The starting design was a 69-residue minibinder of three helices, set against a DUF6482 family protein from an unclassified Pseudomonas. Nothing here was tested at the bench: structures and effects on binding all came from a model.

Target: MNKQELFHLAEQGSVDELNLLSLESGIYLLEIRTASHTSMLRNDQDKVMHLRSVEQARLLLEGLPPTPFFLVHASPYNEMCGLDDALQQPLRIPVSLEAWR

Starting binder: SPSEEEMKRILREMIVELIKRYFGPSPSQIEMVRRQLEGMSYGQLVYNPAFTIMESIKIMRDREERENQ

The two are predicted to dock like this:
Amino acid sequence: MNKQELFHLAEQGSVDELNLLSLESGIYLLEIRTASHTSMLRNDQDKVMHLRSVEQARLLLEGLPPTPFFLVHASPYNEMCGLDDALQQPLRIPVSLEAWR
Amino acid sequence: SPSEEEMKRILREMIVELIKRYFGPSPSQIEMVRRQLEGMSYGQLVYNPAFTIMESIKIMRDREERENQ
Repeated sequence: MNKQELFHLAEQGSVDELNLLSLESGIYLLEIRTASHTSMLRNDQDKVMHLRSVEQARLLLEGLPPTPFFLVHASPYNEMCGLDDALQQPLRIPVSLEAWR
Repeated sequence: SPSEEEMKRILREMIVELIKRYFGPSPSQIEMVRRQLEGMSYGQLVYNPAFTIMESIKIMRDREERENQ
């Protein structure tokens, strides 16, 4: 989904949580979880949007209704070993969507 | 030397303090973090401080760049 669709769903209370996925390449992806499925945030060219920082993500989401927002780091060991997600639980860091607190 | 349990406690508190300083969580979100950390092995706790520190450094660098403009 794109940013406009995300805001629309969030205003309807249809977004359960947002997960900012930190990749080892220094790129961040935004995962959007709803009751029915999980989607990635995409740009106007329908490609998964690449963010460069937590702050860029907070600025992008400025004005979004209160939604649970987490930063999750992809483990190098998970990527190398294909670990079972049920046994590997990376830290989910809660992030405020309010700027500069 | 400190016991493994004492080292785990120190690591958990260090991670919590970095998250509080740089990510702006509510008190209930901090308790969520504490519950996650309580479930981690010593090795997992050693790994997670590195991640938290790196993300904290990125936030400080972004603030610095904006102040210099």

From the binder's first helix, I19 and F23 rested on target I93. The second helix ran along the target loop from L91 to P94. The third laid F51 on target L71, H73 and I93, with polar contacts farther along. This was the first working design, the one each variant had to beat.

The first variant changed Y to F at position 47 and R to Q at position 63, both in the third helix. Y47 had grazed target H73 and S75, while R63 lay against target W100. Predicted binding was essentially unchanged, and the working design stayed. F47 only brushed target H73, and Q63 target E55 and W100, suggesting that neither the hydroxyl nor the charge had contributed much.

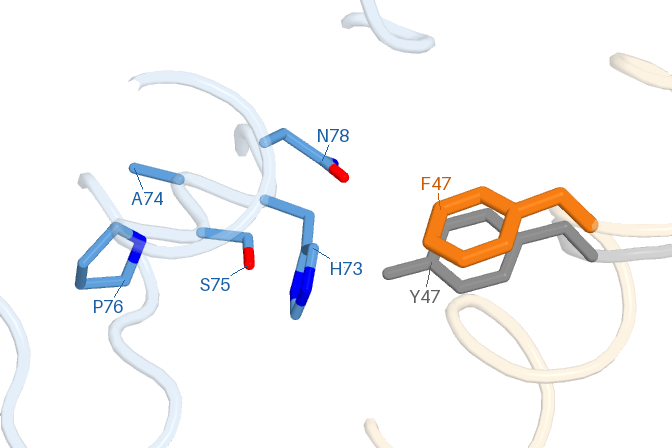
Y to F at position 47 near target H73 and S75, with the old side chain gray, the new one orange and target residues blue. In every panel, a dashed line is a polar contact in that particular model; a bond that most other predictions lack is treated as absent in the text.

Next came E to R at position 55 and K to N at position 58. Both third-helix residues had hydrogen-bonded to target Y28, and E55 also to target S22. The pair was predicted to be harmless, but was not kept. N58 lost contact, while R55 bonded to the backbone of target L23 and binder S56 took over Y28, perhaps compensating.

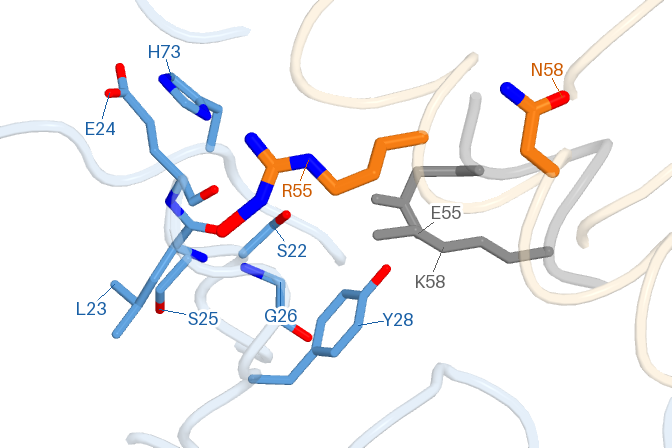
E to R at position 55 and K to N at position 58, near target L23, G26 and Y28.

The third variant combined F to K at position 23, Q to I at position 44 and K to Y at position 58. F23 had packed against target L71 and I93, Q44 had skimmed target Q88, and K58 had bonded to target Y28. Computed binding went down sharply, and no reliable placement emerged. A charge in a hydrophobic contact was a plausible cause, though not an isolated one.

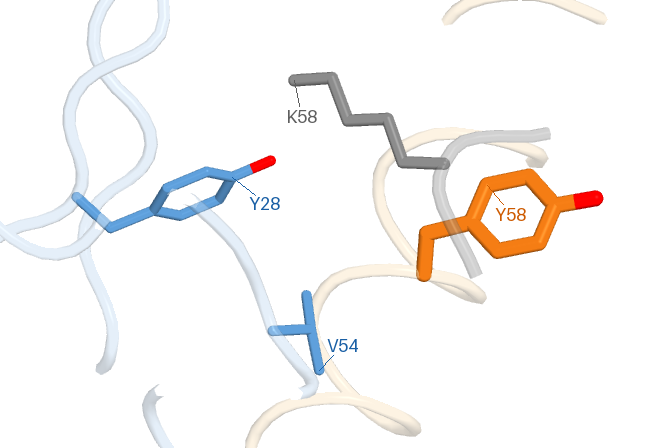
K to Y at position 58, overlaid on the earlier pose near target Y28 and V54.

In the second helix, the changes were Q to L at position 29 and Q to D at position 36. Q29 had touched target P94; Q36 had lain along target L91 and R92, hydrogen-bonding to the R92 backbone. Predicted binding was greatly reduced, and the binder's position became uncertain. Aspartate, shorter and unable to donate a hydrogen bond, may have broken that link.

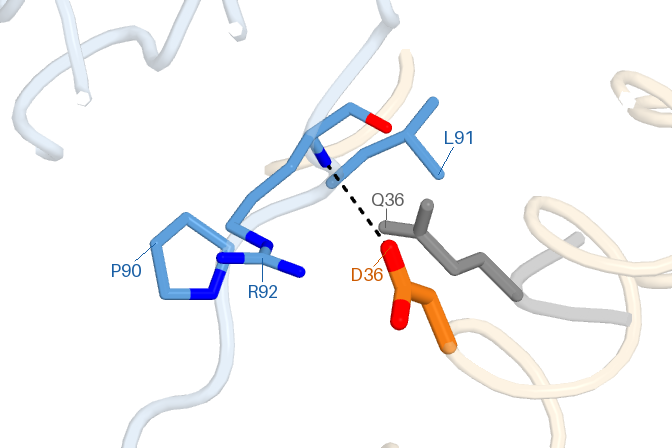
Q to D at position 36 beside target P90, L91 and R92.

Another variant took I to L at position 15, F to Y at position 23 and F to G at position 51. I15 had hardly reached target L91, while both phenylalanines sat on target L71 and I93. The set was predicted to be very harmful, leaving no trustworthy pose. Glycine removes the ring and weakens helices, making it a suspect alongside the added hydroxyl.

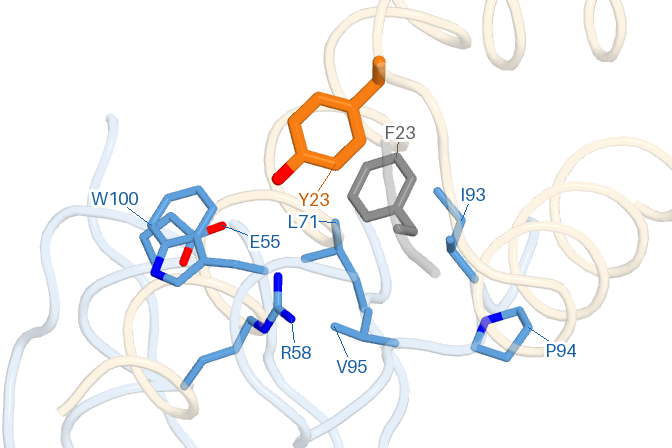
F to Y at position 23, overlaid on the earlier pose near target L71 and I93.

Then came Q to M at position 29, Q to R at position 36 and Y to D at position 47. The glutamines had held the target's L91 to P94 loop, and Y47 had grazed target H73. Computed binding went far down, with no settled pose. Both variants replacing these glutamines had fared badly, so at least one probably mattered.

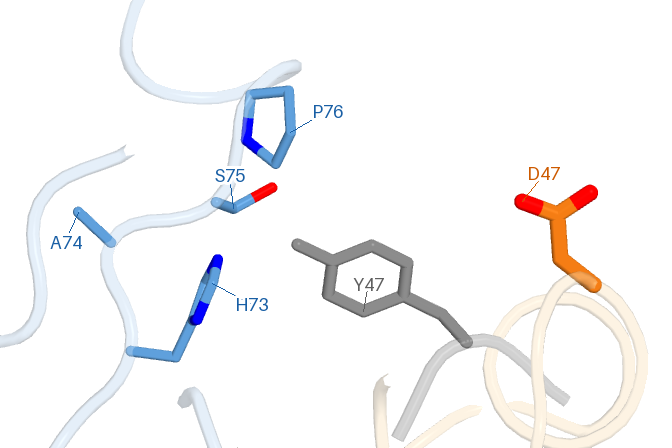
Y to D at position 47, overlaid on the earlier pose near target H73 and S75.

The seventh variant paired Y to F at position 47, the light contact with target H73, and M to R at position 54, a third-helix site without a lasting contact. Predicted binding was improved, and this became the working design. F47 packed against target H73 and A86, while R54 hydrogen-bonded to target S22 and formed a salt bridge with target E24. Since F47 had appeared before without benefit, the arginine was the likelier contributor.

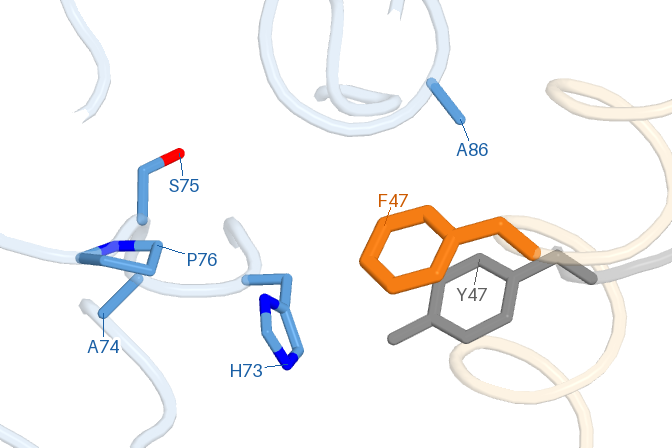
Y to F at position 47 beside target H73 and A86.

On that background came P to L at position 2, R to K at position 21 and R to S at position 54. Only R54 had engaged the target, at S22 and E24. Predicted binding was heavily reduced, and the model could not place the binder reliably. Losing the salt bridge may have contributed, although the starting design had docked without it.

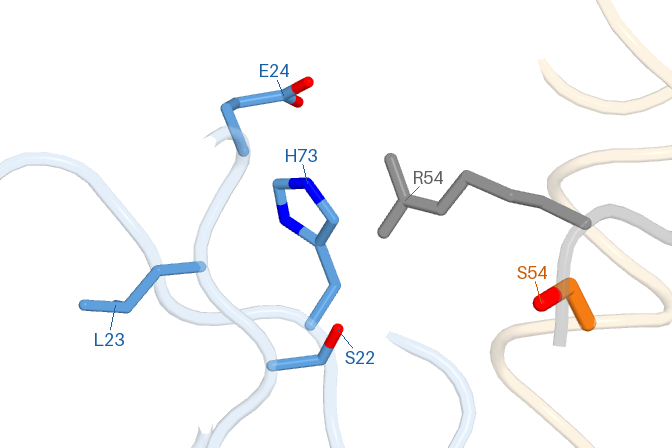
R to S at position 54, overlaid on the earlier pose near target S22 and E24.

The ninth variant changed M to I at position 32, which had rested on target F70 and P94, and R to E at position 54, the partner of target E24. Computed binding went down steeply, without a dependable pose. Two facing carboxylates could repel, and branched isoleucine might fit less well than flexible methionine.

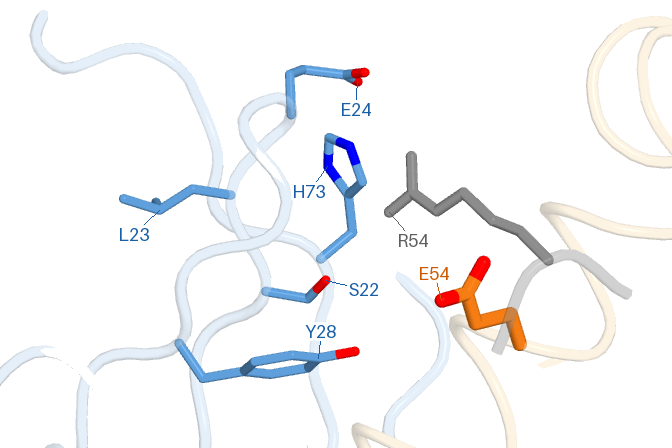
R to E at position 54, overlaid on the earlier pose near target S22 and E24.

Next were M to I at position 14 and Y to W at position 22, in the first helix, with R to Q at position 63. None had a persistent target contact in the working design. Together they were predicted to be helpful, and all were carried forward. Q63 packed on target W100, W22 brushed it, and I14 stayed clear. Better packing there might explain the gain, though Q63 had brought none in the first variant.

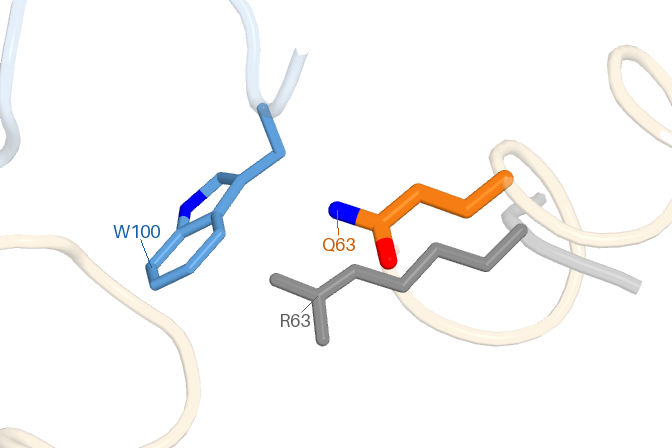
R to Q at position 63 beside target W100.

At the start of the third helix came G to N at position 43 and Q to Y at position 44. G43 had made no regular contact; Q44 had by now settled on target A86. Predicted binding was much reduced, and the pose was unresolved. Either larger side chain might have crowded this spot.

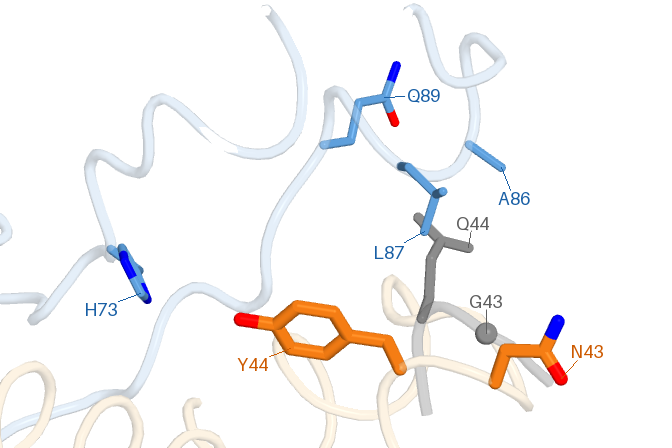
Q to Y at position 44 and G to N at position 43, overlaid on the earlier pose near target A86 and Q89.

The twelfth variant made F to G at position 23, the contact with target L71 and I93, and Q to G at position 44, the contact with target A86. These were predicted to be strongly harmful. Binder W22 moved onto target L71 and I93, but binder F51 lost I93 and binder V33 lost target P94. The substitute ring apparently could not preserve the surrounding packing.

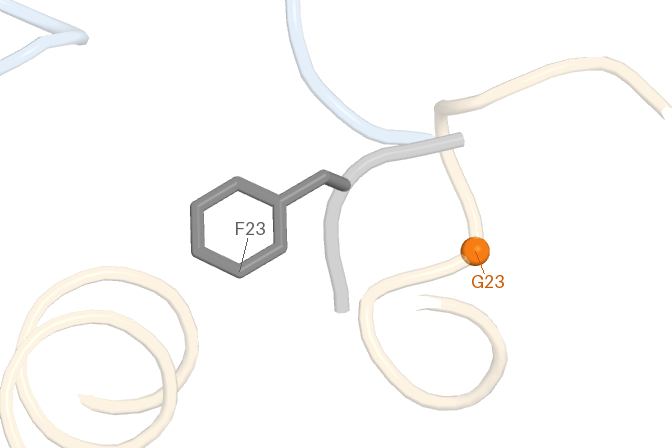
F to G at position 23, with the earlier binder overlaid on the new pose.

Then came S to K at position 28, G to N at position 43 and I to T at position 59. Only I59 had touched the target, lightly, at E55 and W100. Computed binding went down a long way, with no credible placement. Such sparse contacts did not explain it, though N43 had now appeared in two poor variants.

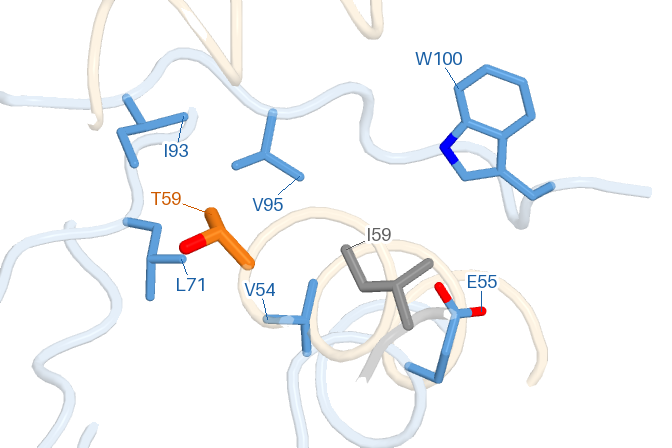
I to T at position 59, overlaid on the earlier pose near target V54, E55 and W100.

The fourteenth variant changed Q to Y at position 44, which lay on target A86, and P to A at position 49, a third-helix site with no steady partner. Predicted binding was greatly improved, giving a new working design. Y44 packed against target Y77, Q88 and Q89, with hydrogen bonds from its backbone to Y77 and from its side chain to the Q89 backbone. Binder F47 also reached Y77. A49 made no contact, but replacing proline may have steadied the helix. Y44's earlier poor showing thus cast more suspicion on N43.

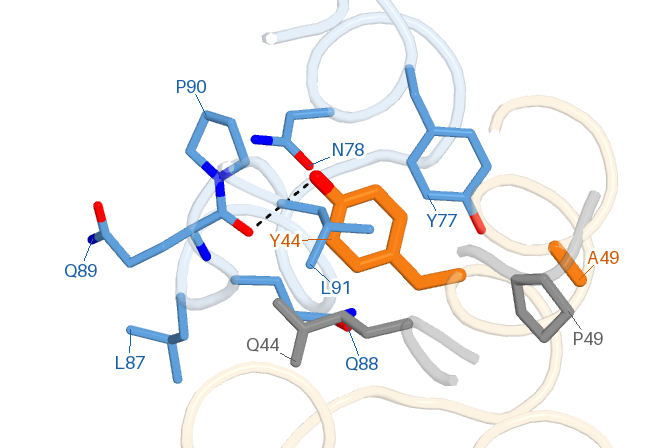
Q to Y at position 44 and P to A at position 49, near target Y77, Q88 and Q89.

Next came Y to F at position 44, amid target Y77, Q88 and Q89, and E to L at position 55, which had hydrogen-bonded to target Y28. Computed binding went down, so neither was kept. F44 shifted from target Y77 to M80, L55 kept its packing, and both lost their hydrogen bonds. Binder F23 also slipped off target L71. The lost polar contacts may have mattered, but the two changes could not be separated.

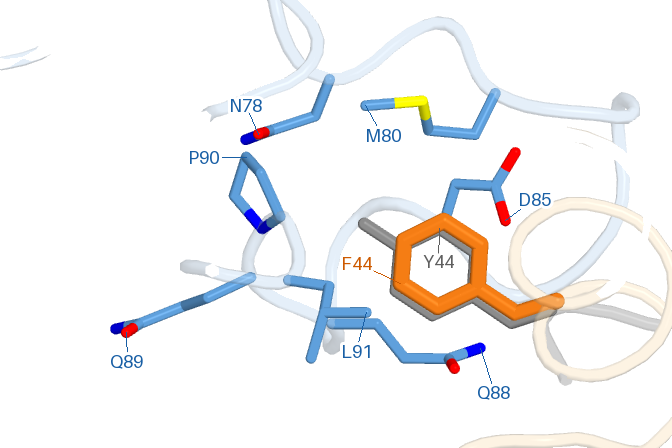
Y to F at position 44 near target M80, Q88 and Q89.

The sixteenth variant took G to M at position 43, which had skimmed target Y77, and Y to A at position 44, the ring against target Y77, Q88 and Q89. Predicted binding was about unchanged, and the working design stood. A44 still touched target Q89, M43 grazed target D84 and A86, and the backbones of binder G39 and S41 gained hydrogen bonds to Q89. The tyrosine therefore seemed dispensable when this loop could adjust, hinting that A49 shared in the earlier gain.

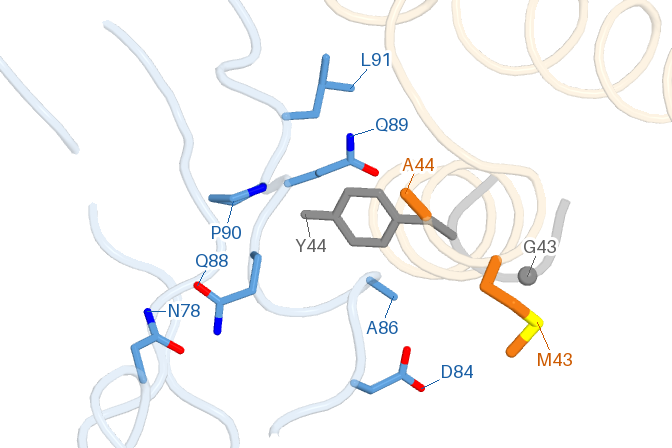
Y to A at position 44 and G to M at position 43, near target A86 and Q89.

The best design overall was the fourteenth variant, with predicted binding far above the start and a confidently modelled interface. It carried I14, W22, Y44, F47, A49, R54 and Q63.

Final binder: SPSEEEMKRILREIIVELIKRWFGPSPSQIEMVRRQLEGMSYGYLVFNAAFTIRESIKIMRDQEERENQ

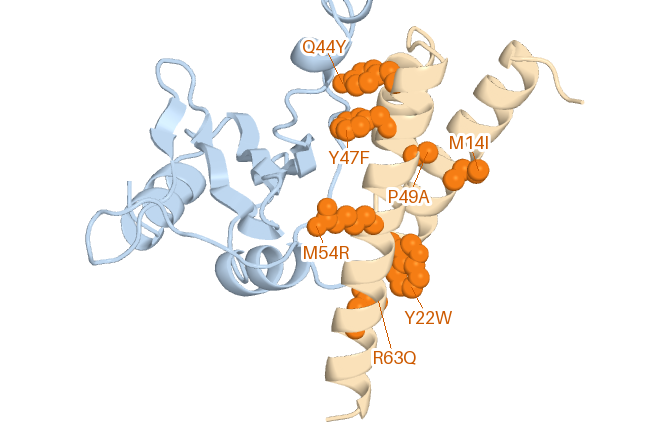
The final complex, target pale blue and binder pale orange, with side chains that differ from the start as orange spheres.

For this target, the predictions favored a hydrophobic center: phenylalanines at binder positions 23 and 51 over target L71 and I93, with I19, M32 and V33 around target P94. They favored keeping Q29 and Q36 along that loop, an aromatic ring at 47 near target H73 and Y77, and a hydrogen-bonding side chain at 55. Arginine did best at 54, although its salt bridge did not persist in the final model. Position 44 took tyrosine or, alongside M43, alanine, in both cases with alanine at 49.

The predictions disfavored variants that replaced the central phenylalanines or the two glutamines, or introduced asparagine at 43 or serine or glutamate at 54. Each of those changes came with others, so the individual blame remained an inference.